Fitting a helical minibinder to a DUF5606 domain-containing protein

How do you grip a surface that is only partly greasy? The site on our target, a DUF5606 domain-containing protein from Chitinophagales, mixes hydrophobic strand residues with polar loops and charges of both signs. A binder has to cover the first while compensating the others for the water it displaces.

Here is the target: MELKDVLSITGLPGLFSLVSTKNNGMVVKSLEDGRTQFVSSRIHGVSSLDNISVYLTQEETAELREVLIEMKKNEDSIPLPEVKAEPAQLKAYFKKIVPEYDEEKVHVSDMKKMVKWYATLKNHDLIPAEEEKSEPSEEEESAPNEEEKTEPSEETEKDVS

And here is the starting minibinder, 90 residues long: NLRRKLRERMNELRFEMFLLQRELEKLNLRFYGYPGSEYAIDELYKLKEKVKKGAKLSEEEKKEAERIVKEMERILKEYRELAKEYEEAQ

Backbone model:
Amino acid sequence: MELKDVLSITGLPGLFSLVSTKNNGMVVKSLEDGRTQFVSSRIHGVSSLDNISVYLTQEETAELREVLIEMKKNEDSIPLPEVKAEPAQLKAYFKKIVPEYDEEKVHVSDMKKMVKWYATLKNHDLIPAEEEKSEPSEEEESAPNEEEKTEPSEETEKDVS
Amino acid sequence: NLRRKLRERMNELRFEMFLLQRELEKLNLRFYGYPGSEYAIDELYKLKEKVKKGAKLSEEEKKEAERIVKEMERILKEYRELAKEYEEAQ
């Protein structure tokens, strides 16, 4: 199983692996308890973790996969903070892992989500291996931030962007 | 009710985007984004330029990539309009 098959699903806690797709949704397996369920495309929003990026300064972005790799590389020297850690601790941690992260666009809630994701992914040996050989790409470009900003209203009746 | 129907349609668009992103991966192309993100439009324009240059794509692959990008653009526009309606619905 690769990171591209790992999903975040609105309204459902935790992370999921993709089992199969259908016209009106998908079958997923919870990484927390291993149970499978059908997820309706009408009821739940879905995002692959492999398509998420973290904002850097100067309108640049880093892929979440790269951030996860860096978190693992440094786990012995820079311990993972608790999800409930104070904002300053989370910010200090991510400043060490991603020194160029955009402090105005990457919010504490994004940091908490990445910490939760890292812990879950590590427990399942899903942290990607460091890239050694893919085709070099000069036009490699990054995607927007994590989907947290677009998480609709399962917690509130806030807007959806 | 109206808000529920809007949310359901918005979720369907996110699912369509997810499927298109997996199709794009078969062409060794990536779209980073999702409907509703601030950055989706800029990322789509970057992808359009990459497809237009198409140095690593056959003519058939380029045609397929252009089809996928056109569908992604439709999804982003439709989602934006639905999100406006969702905010206005009470």
């Amino acid at each position: 199983m690769e990171l591209k098959d790992v999903l975040s699903i609105t309204g459902l806690p935790g992370l999921f692996s993709l089992v199969s797709t259908k016209n009106n949704g998908m079958v997923v397996k919870s990484l927390e308890d291993g149970r499978t369920q059908f997820v309706s495309s009408r009821i739940h929003g879905v995002s692959s973790l492999d398509n998420i990026s973290v904002y850097l300064t100067q309108e640049e972005t880093a892929e979440l996969r790269e951030v996860l790799i860096e978190m693992k590389k440094n786990e012995d020297s820079i311990p993972l903070p608790e999800v409930k850690a104070e904002p300053a601790q989370l910010k200090a941690y991510f400043k060490k892992i991603v020194p160029e992260y955009d402090e105005e666009k990457v919010h504490v809630s994004d940091m908490k989500k990445m910490v939760k994701w890292y812990a879950t992914l590590k427990n399942h040996d899903l942290i990607p291996a460091e890239e050694e050989k893919s085709e070099p790409s000069e036009e490699e470009e990054s995607a927007p931030n994590e989907e947290e900003k677009t998480e609709p209203s399962e917690e509130t009746e806030k807007d959806v962007s | 009710n109206l808000r529920r129907k809007l949310r359901e349609r918005m979720n369907e668009l996110r699912f369509e985007m997810f499927l298109l992103q997996r199709e794009l991966e078969k062409l060794n192309l990536r779209f980073y984004g999702y409907p509703g993100s601030e950055y989706a439009i800029d990322e789509l324009y970057k992808l359009k330029e990459k497809v237009k240059k198409g140095a690593k794509l056959s003519e058939e692959e380029k045609k397929e990539a252009e089809r996928i990008v056109k569908e992604m653009e439709r999804i982003l526009k439709e989602y934006r309009e639905l999100a406006k309606e969702y905010e206005e619905a009470q």

Every structure and binding effect here is computed, and would need experiments to confirm it.

The binder's first helix lies along the site, and the following loop and second helix extend the contact. Each variant adds mutations to the best design so far, which I call the template and replace only when something outranks it.

We begin with F18I, S37T and K46G. The binder's Phe18 nestles against target Leu7, Leu18, Val46 and Ser48, while Ser37 and Lys46 have no lasting partner. Relative to the template, these mutations make a much poorer predicted binder, with no reliable bound structure. Isoleucine probably cannot fill the ring's space, though glycine may also loosen the second helix.

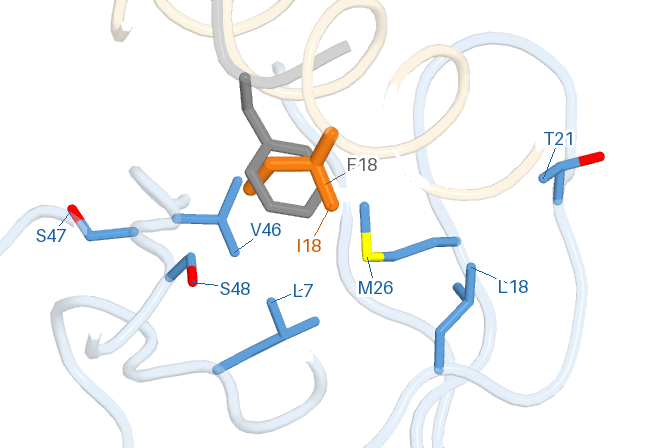
F18I, with the old side chain gray, the new one orange, and target residues including Leu7, Leu18 and Val46 blue. Dashes in these pictures mark polar contacts in a single prediction; the text counts only contacts that most of the models share.

Next come M10I, L19F and E43L. Of these binder positions, only Leu19 touches the target, at Thr21. This variant is predicted to bind worse, and its placement is uncertain. Phenylalanine may be too bulky there, but I can't separate the mutations.

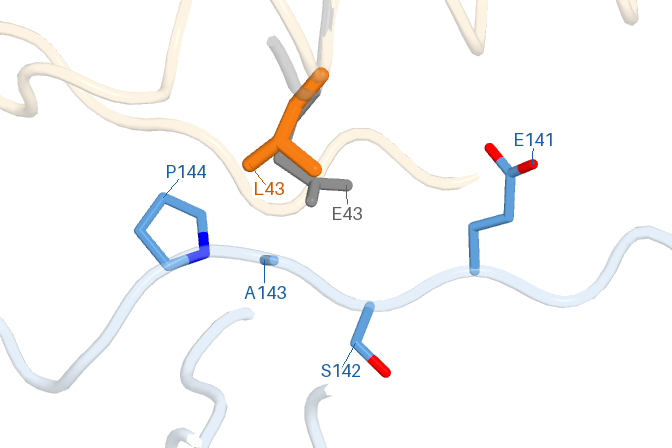
E43L, overlaid on the template's pose, near target Ser142, Ala143 and Pro144.

Now take Y39F, E43H and E87L. The binder's Tyr39 leans on target Tyr55, and neither glutamate has a steady contact. The expected effect is that binding gets neither stronger nor weaker, so the template stays. The binder shifts, Phe39 still meets Tyr55, and His43 reaches target Pro144. The tyrosine's hydroxyl looks dispensable.

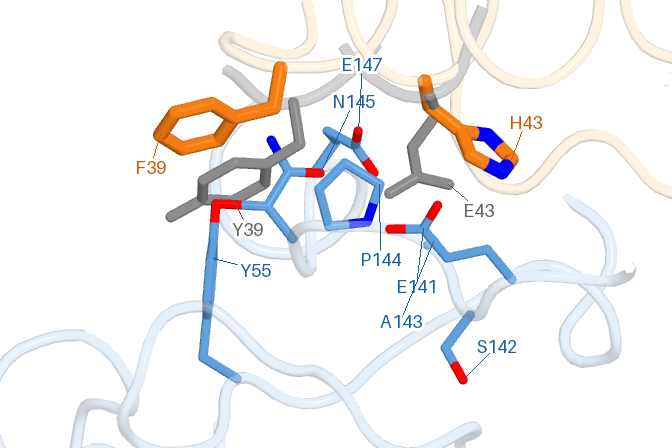
Y39F and E43H, with target residues including Tyr55 and Pro144.

Consider R3D, F15L and E25D, all in the first helix. Arg3 has no steady partner, Phe15 covers target Gly25, Met26, Ser41 and Val46, and Glu25 sits near the like-charged target Asp50. My read of the prediction is a probable loss in affinity. No dependable pose emerges, but I suspect leucine covers that patch less well than a flat ring.

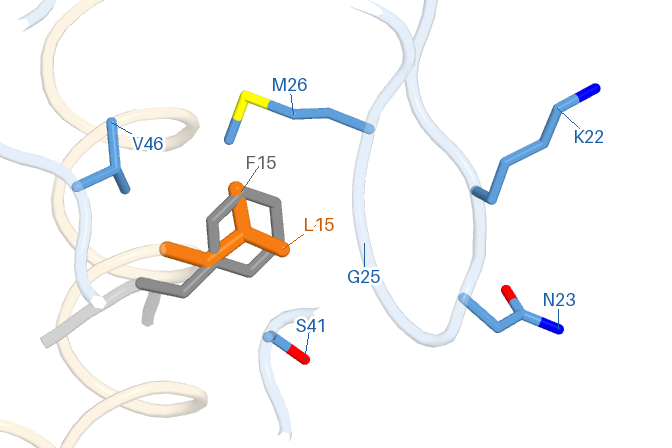
F15L beside target Gly25, Met26, Ser41 and Val46.

What about L27F, S37E and Y39Q? Only Tyr39 was engaged, against target Tyr55. With these mutations, predicted binding improves, and the variant becomes the template. Gln39 keeps that contact, while Phe27 and Glu37 make no steady ones. The binder shifts, so that its Phe31 backbone hydrogen-bonds to target Asn51, its Tyr34 bonds to the backbone of target Ser48, and its Glu38 pairs with target Lys105. The benefit may therefore be indirect, through a better-seated loop.

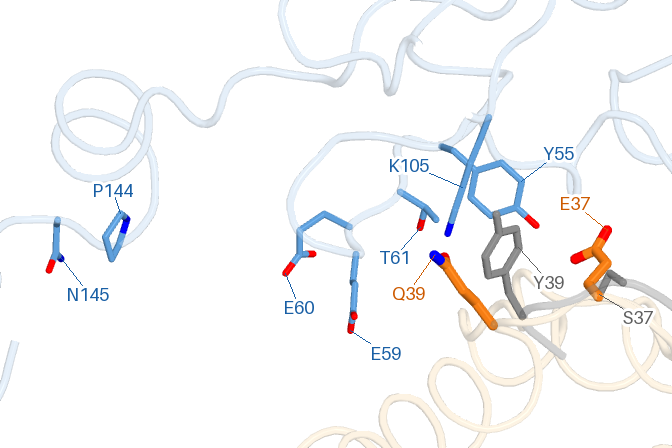
Y39Q and S37E, with target residues including Tyr55, Thr61 and Lys105.

On this template we try F15L, L19V and E38N. Phe15 lies over target Gly25, Met26 and Ser41, Leu19 meets target Thr21, and Glu38 holds the new salt bridge. Were the binder to take these on, the expected result would be a large loss of binding. The complex is unresolved, but shrinking hydrophobic side chains while removing a charge pair could explain it.

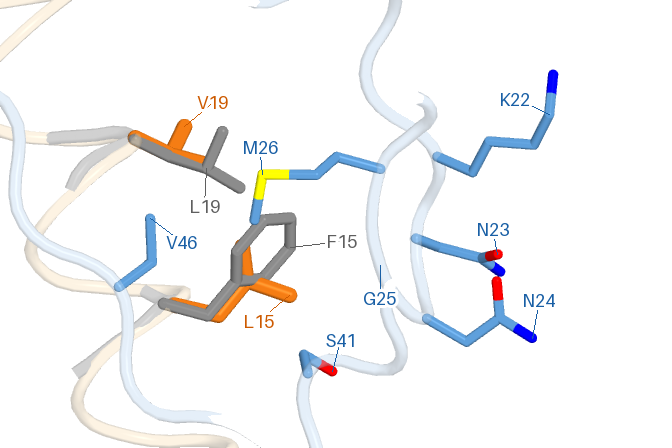
F15L and L19V, overlaid on the template's pose, near target Gly25, Met26 and Ser41.

Then come N11A, E25D and R30N. Asn11 hydrogen-bonds to the target backbone at Arg42 and Ile43. Glu25 pairs with target Lys4, and Arg30 with target Asp50, although target Arg65 is close by. Compared with the template, this is a poorer binder in the prediction. Asp25 keeps its salt bridge, but Ala11 loses the hydrogen bonds, Asn30 only grazes Asp50, and the binder's Tyr34 loses contacts as the pose shifts. The missing polar links are the likely cost.

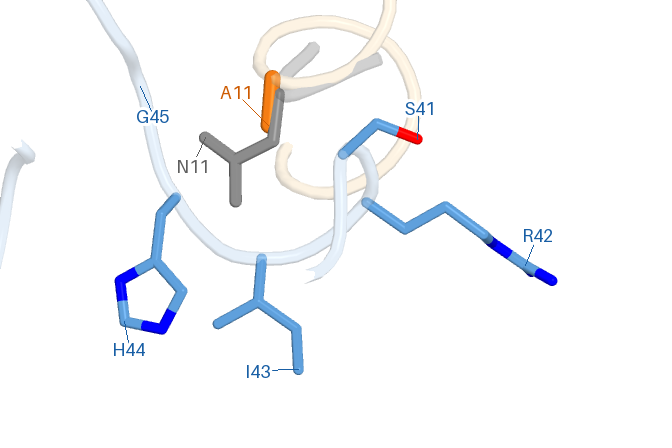
N11A beside the target stretch from Ser41 to Gly45.

Now for E12W, Y34N and Q39S. Glu12 forms a salt bridge with target Arg42, Tyr34 contacts target Ser47, Ser48 and Asn51, and Gln39 rests on target Tyr55. The variant is modelled to bind far worse. Trp12 retains a backbone hydrogen bond to target Ser41, and Asn34 finds the backbone of Asn51, but Ser39 leaves Tyr55. Arg42 loses its salt bridges to both binder positions 8 and 12, which plausibly contributes.

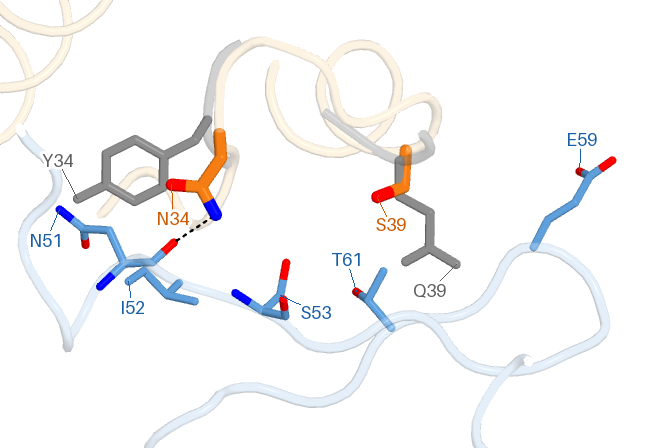
Y34N and Q39S near target Asn51 and Thr61, with the template overlaid on the new pose.

Take L19Y, R30I and Y32H. Leu19 touches target Thr21, Arg30 pairs with target Asp50, and Tyr32 lies against target Asn51 and hydrogen-bonds to target Glu63. The predicted effect is much weaker binding. Without a trustworthy structure, I can only infer that the loop misses its partners or that tyrosine crowds Thr21.

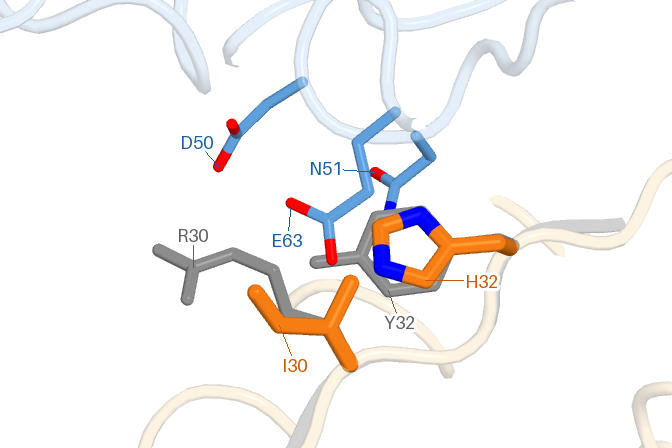
Y32H and R30I, overlaid on the template's pose, near target Asp50, Asn51 and Glu63.

Next are R7E, F31H and Y34K. Arg7 brushes target Arg42, Phe31 bonds through its backbone to target Asn51, and Tyr34 lies against target Ser47 and Asn51. I read this as a large drop in predicted affinity, with no clear docking. Swapping the loop's large rings for more polar side chains may unsettle it.

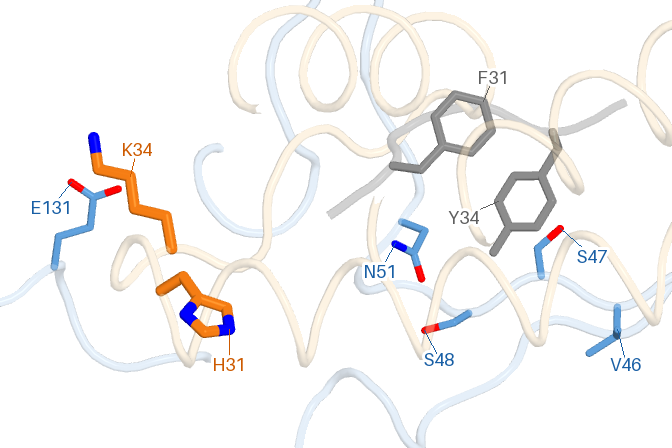
Y34K and F31H, overlaid on the template's pose, near target Ser47, Ser48 and Asn51.

Another variant combines R14P, L19V and Y34K. Arg14 hydrogen-bonds to target Ser47, which Tyr34 also touches, and Leu19 sits on target Thr21. With these, computed binding weakens sharply, and the binder has no convincing placement. Proline in mid-helix is my first suspect, since it breaks the backbone's hydrogen bonding, though both other mutations appeared in earlier losses.

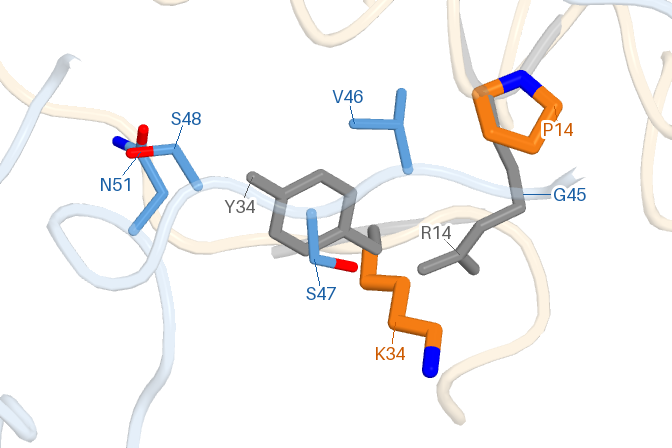
Y34K and R14P, overlaid on the template's pose, near target Gly45, Ser47 and Asn51.

Consider R14Q, R22L and V69L. Arg14 bonds to target Ser47, and Val69 has no steady contact. Arg22 pairs with target Asp5, bonds to the backbone of target Lys4 and lies along target Leu18. Were the binder to adopt these, we would expect a loss of binding. It docks differently, with Gln14 just skimming target Gly45 and Val46, and Leu22 hardly reaching Leu18. The arginines' long reach and polar tips probably help position the helix.

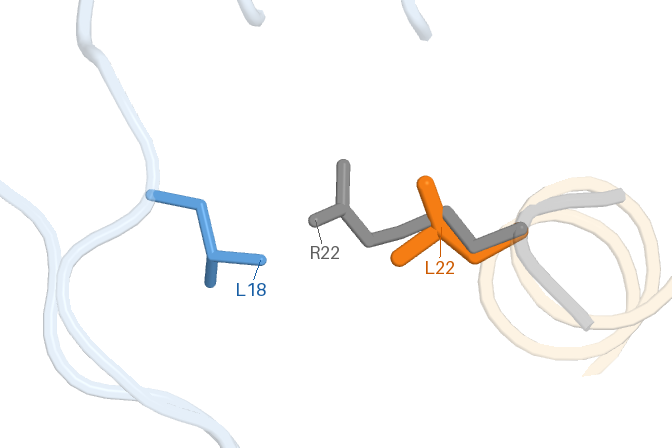
R22L beside target Leu18, with the template overlaid on the new pose.

Now R7E, E8D and R30N. Arg7 lightly touches target Arg42, Glu8 forms a salt bridge with it, and Arg30 pairs with target Asp50. Against the template, this makes a far poorer predicted binder. There is no firm pose to inspect, but aspartate may fall short of Arg42, and asparagine offers Asp50 no charge.

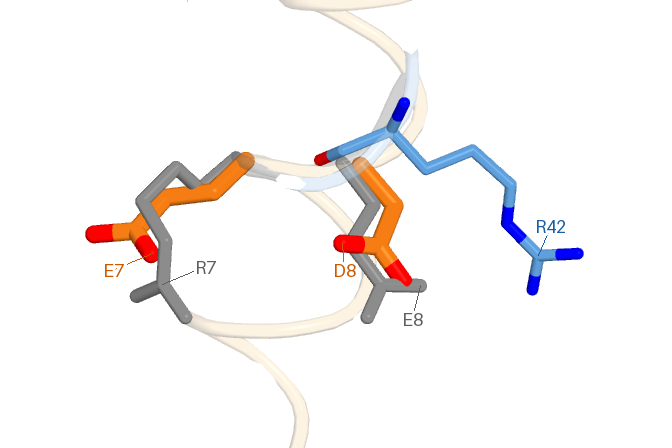
E8D and R7E, overlaid on the template's pose, near target Arg42.

Then we have L6I, E25S and A65V. Leu6 and Ala65 make no steady target contact, while Glu25 sits near both the positive Lys4 and the negative Asp50 of the target. This variant is predicted to bind far better, and becomes the template. Ser25 scarcely touches Lys4. In the shifted pose, Arg30 settles against Asp50 and Gln39 gains a hydrogen bond to target Tyr55, although the binder's Glu38 loses its salt bridge and its Tyr34 keeps only target Ser47. Relieving repulsion near Asp50 may outweigh those losses, but the other mutations could also help by adjusting how the helices pack.

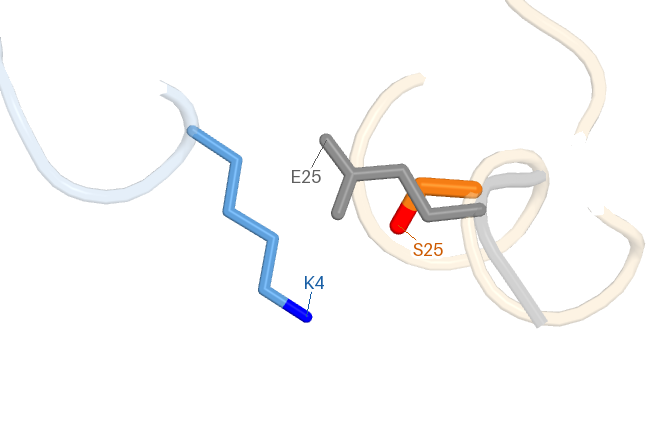
E25S beside target Lys4, with the previous template overlaid on the new pose.

From there we try R7K, E8I and E78Y. Arg7 now rests against target Glu157, Glu8 still pairs with target Arg42, and Glu78 has no regular partner. The modelled effect is that binding gets much weaker, and the bound arrangement is uncertain. Isoleucine cannot form a salt bridge, which again suggests that Glu8 matters.

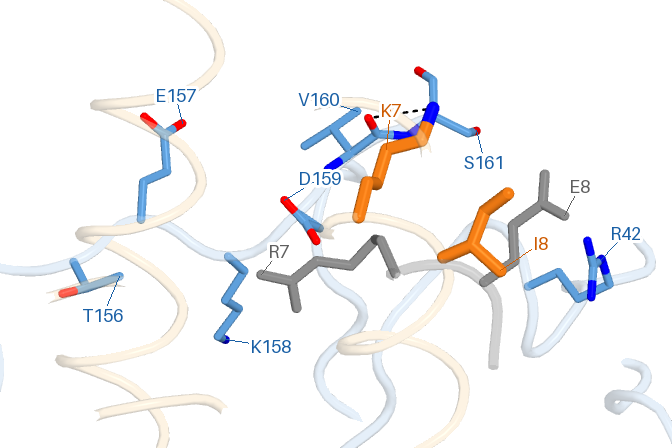
R7K and E8I, with target residues including Arg42 and Glu157.

Take I6W, L13G and F31I. Only Phe31 has a steady contact, its backbone bond to target Asn51. My read is a large loss in computed affinity. Yet Ile31 keeps that bond, and the binder's Arg14 and Tyr34 regain hydrogen bonds, while its Arg30 sits less snugly on target Asp50. The contacts don't explain so large a drop; glycine and a bulky tryptophan may disturb the binder's own fold.

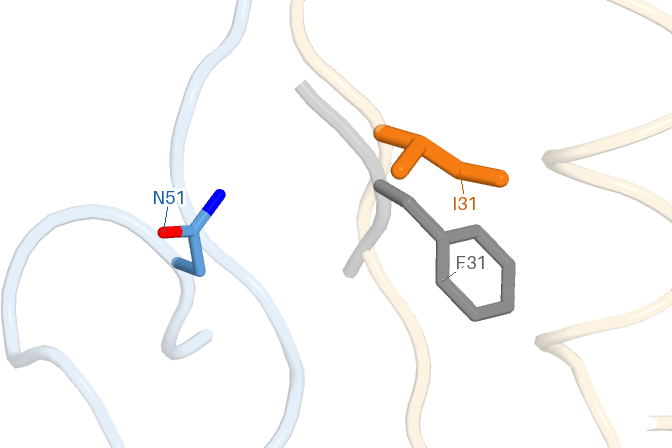
F31I beside target Asn51.

The best design overall carries L27F, S37E and Y39Q together with L6I, E25S and A65V. It is predicted to bind far better than the start, with a confidently modelled interface.

Its sequence is: NLRRKIRERMNELRFEMFLLQRELSKFNLRFYGYPGEEQAIDELYKLKEKVKKGAKLSEEEKKEVERIVKEMERILKEYRELAKEYEEAQ

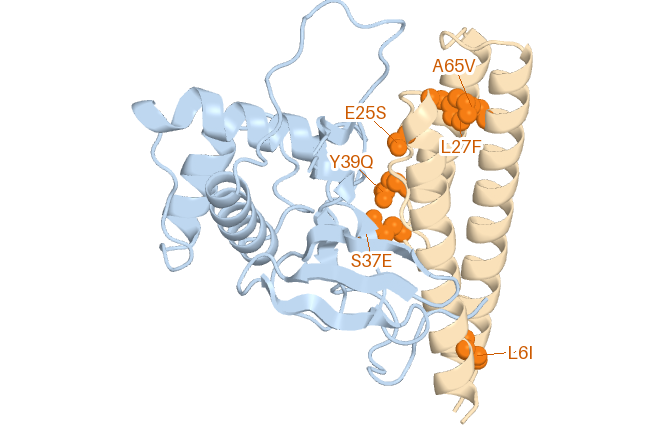
The final complex, with the target pale blue, the binder pale orange, and side chains that differ from the start as orange spheres.

So what does this target want? The mutations came in groups, so any single position's role is an inference. Along the binder's first helix, the predictions favor Glu8 and Glu12 to pair with target Arg42, Asn11 to bond to the nearby backbone, aromatic Phe15 and Phe18 with Leu19 to cover the strands, and Arg22 to reach target Asp5. In the binder's loop, they favor a positive Arg30 for target Asp50 and aromatic residues at 31, 32 and 34, with Tyr32 bonding to target Glu63. Just beyond, Gln39 suits target Tyr55, and at binder position 25 a small, neutral side chain looks preferable to an acid. The predictions argue against shrinking the hydrophobic anchors, breaking the salt bridges to target Arg42, Asp5 and Asp50, or putting glycine or proline into the helices.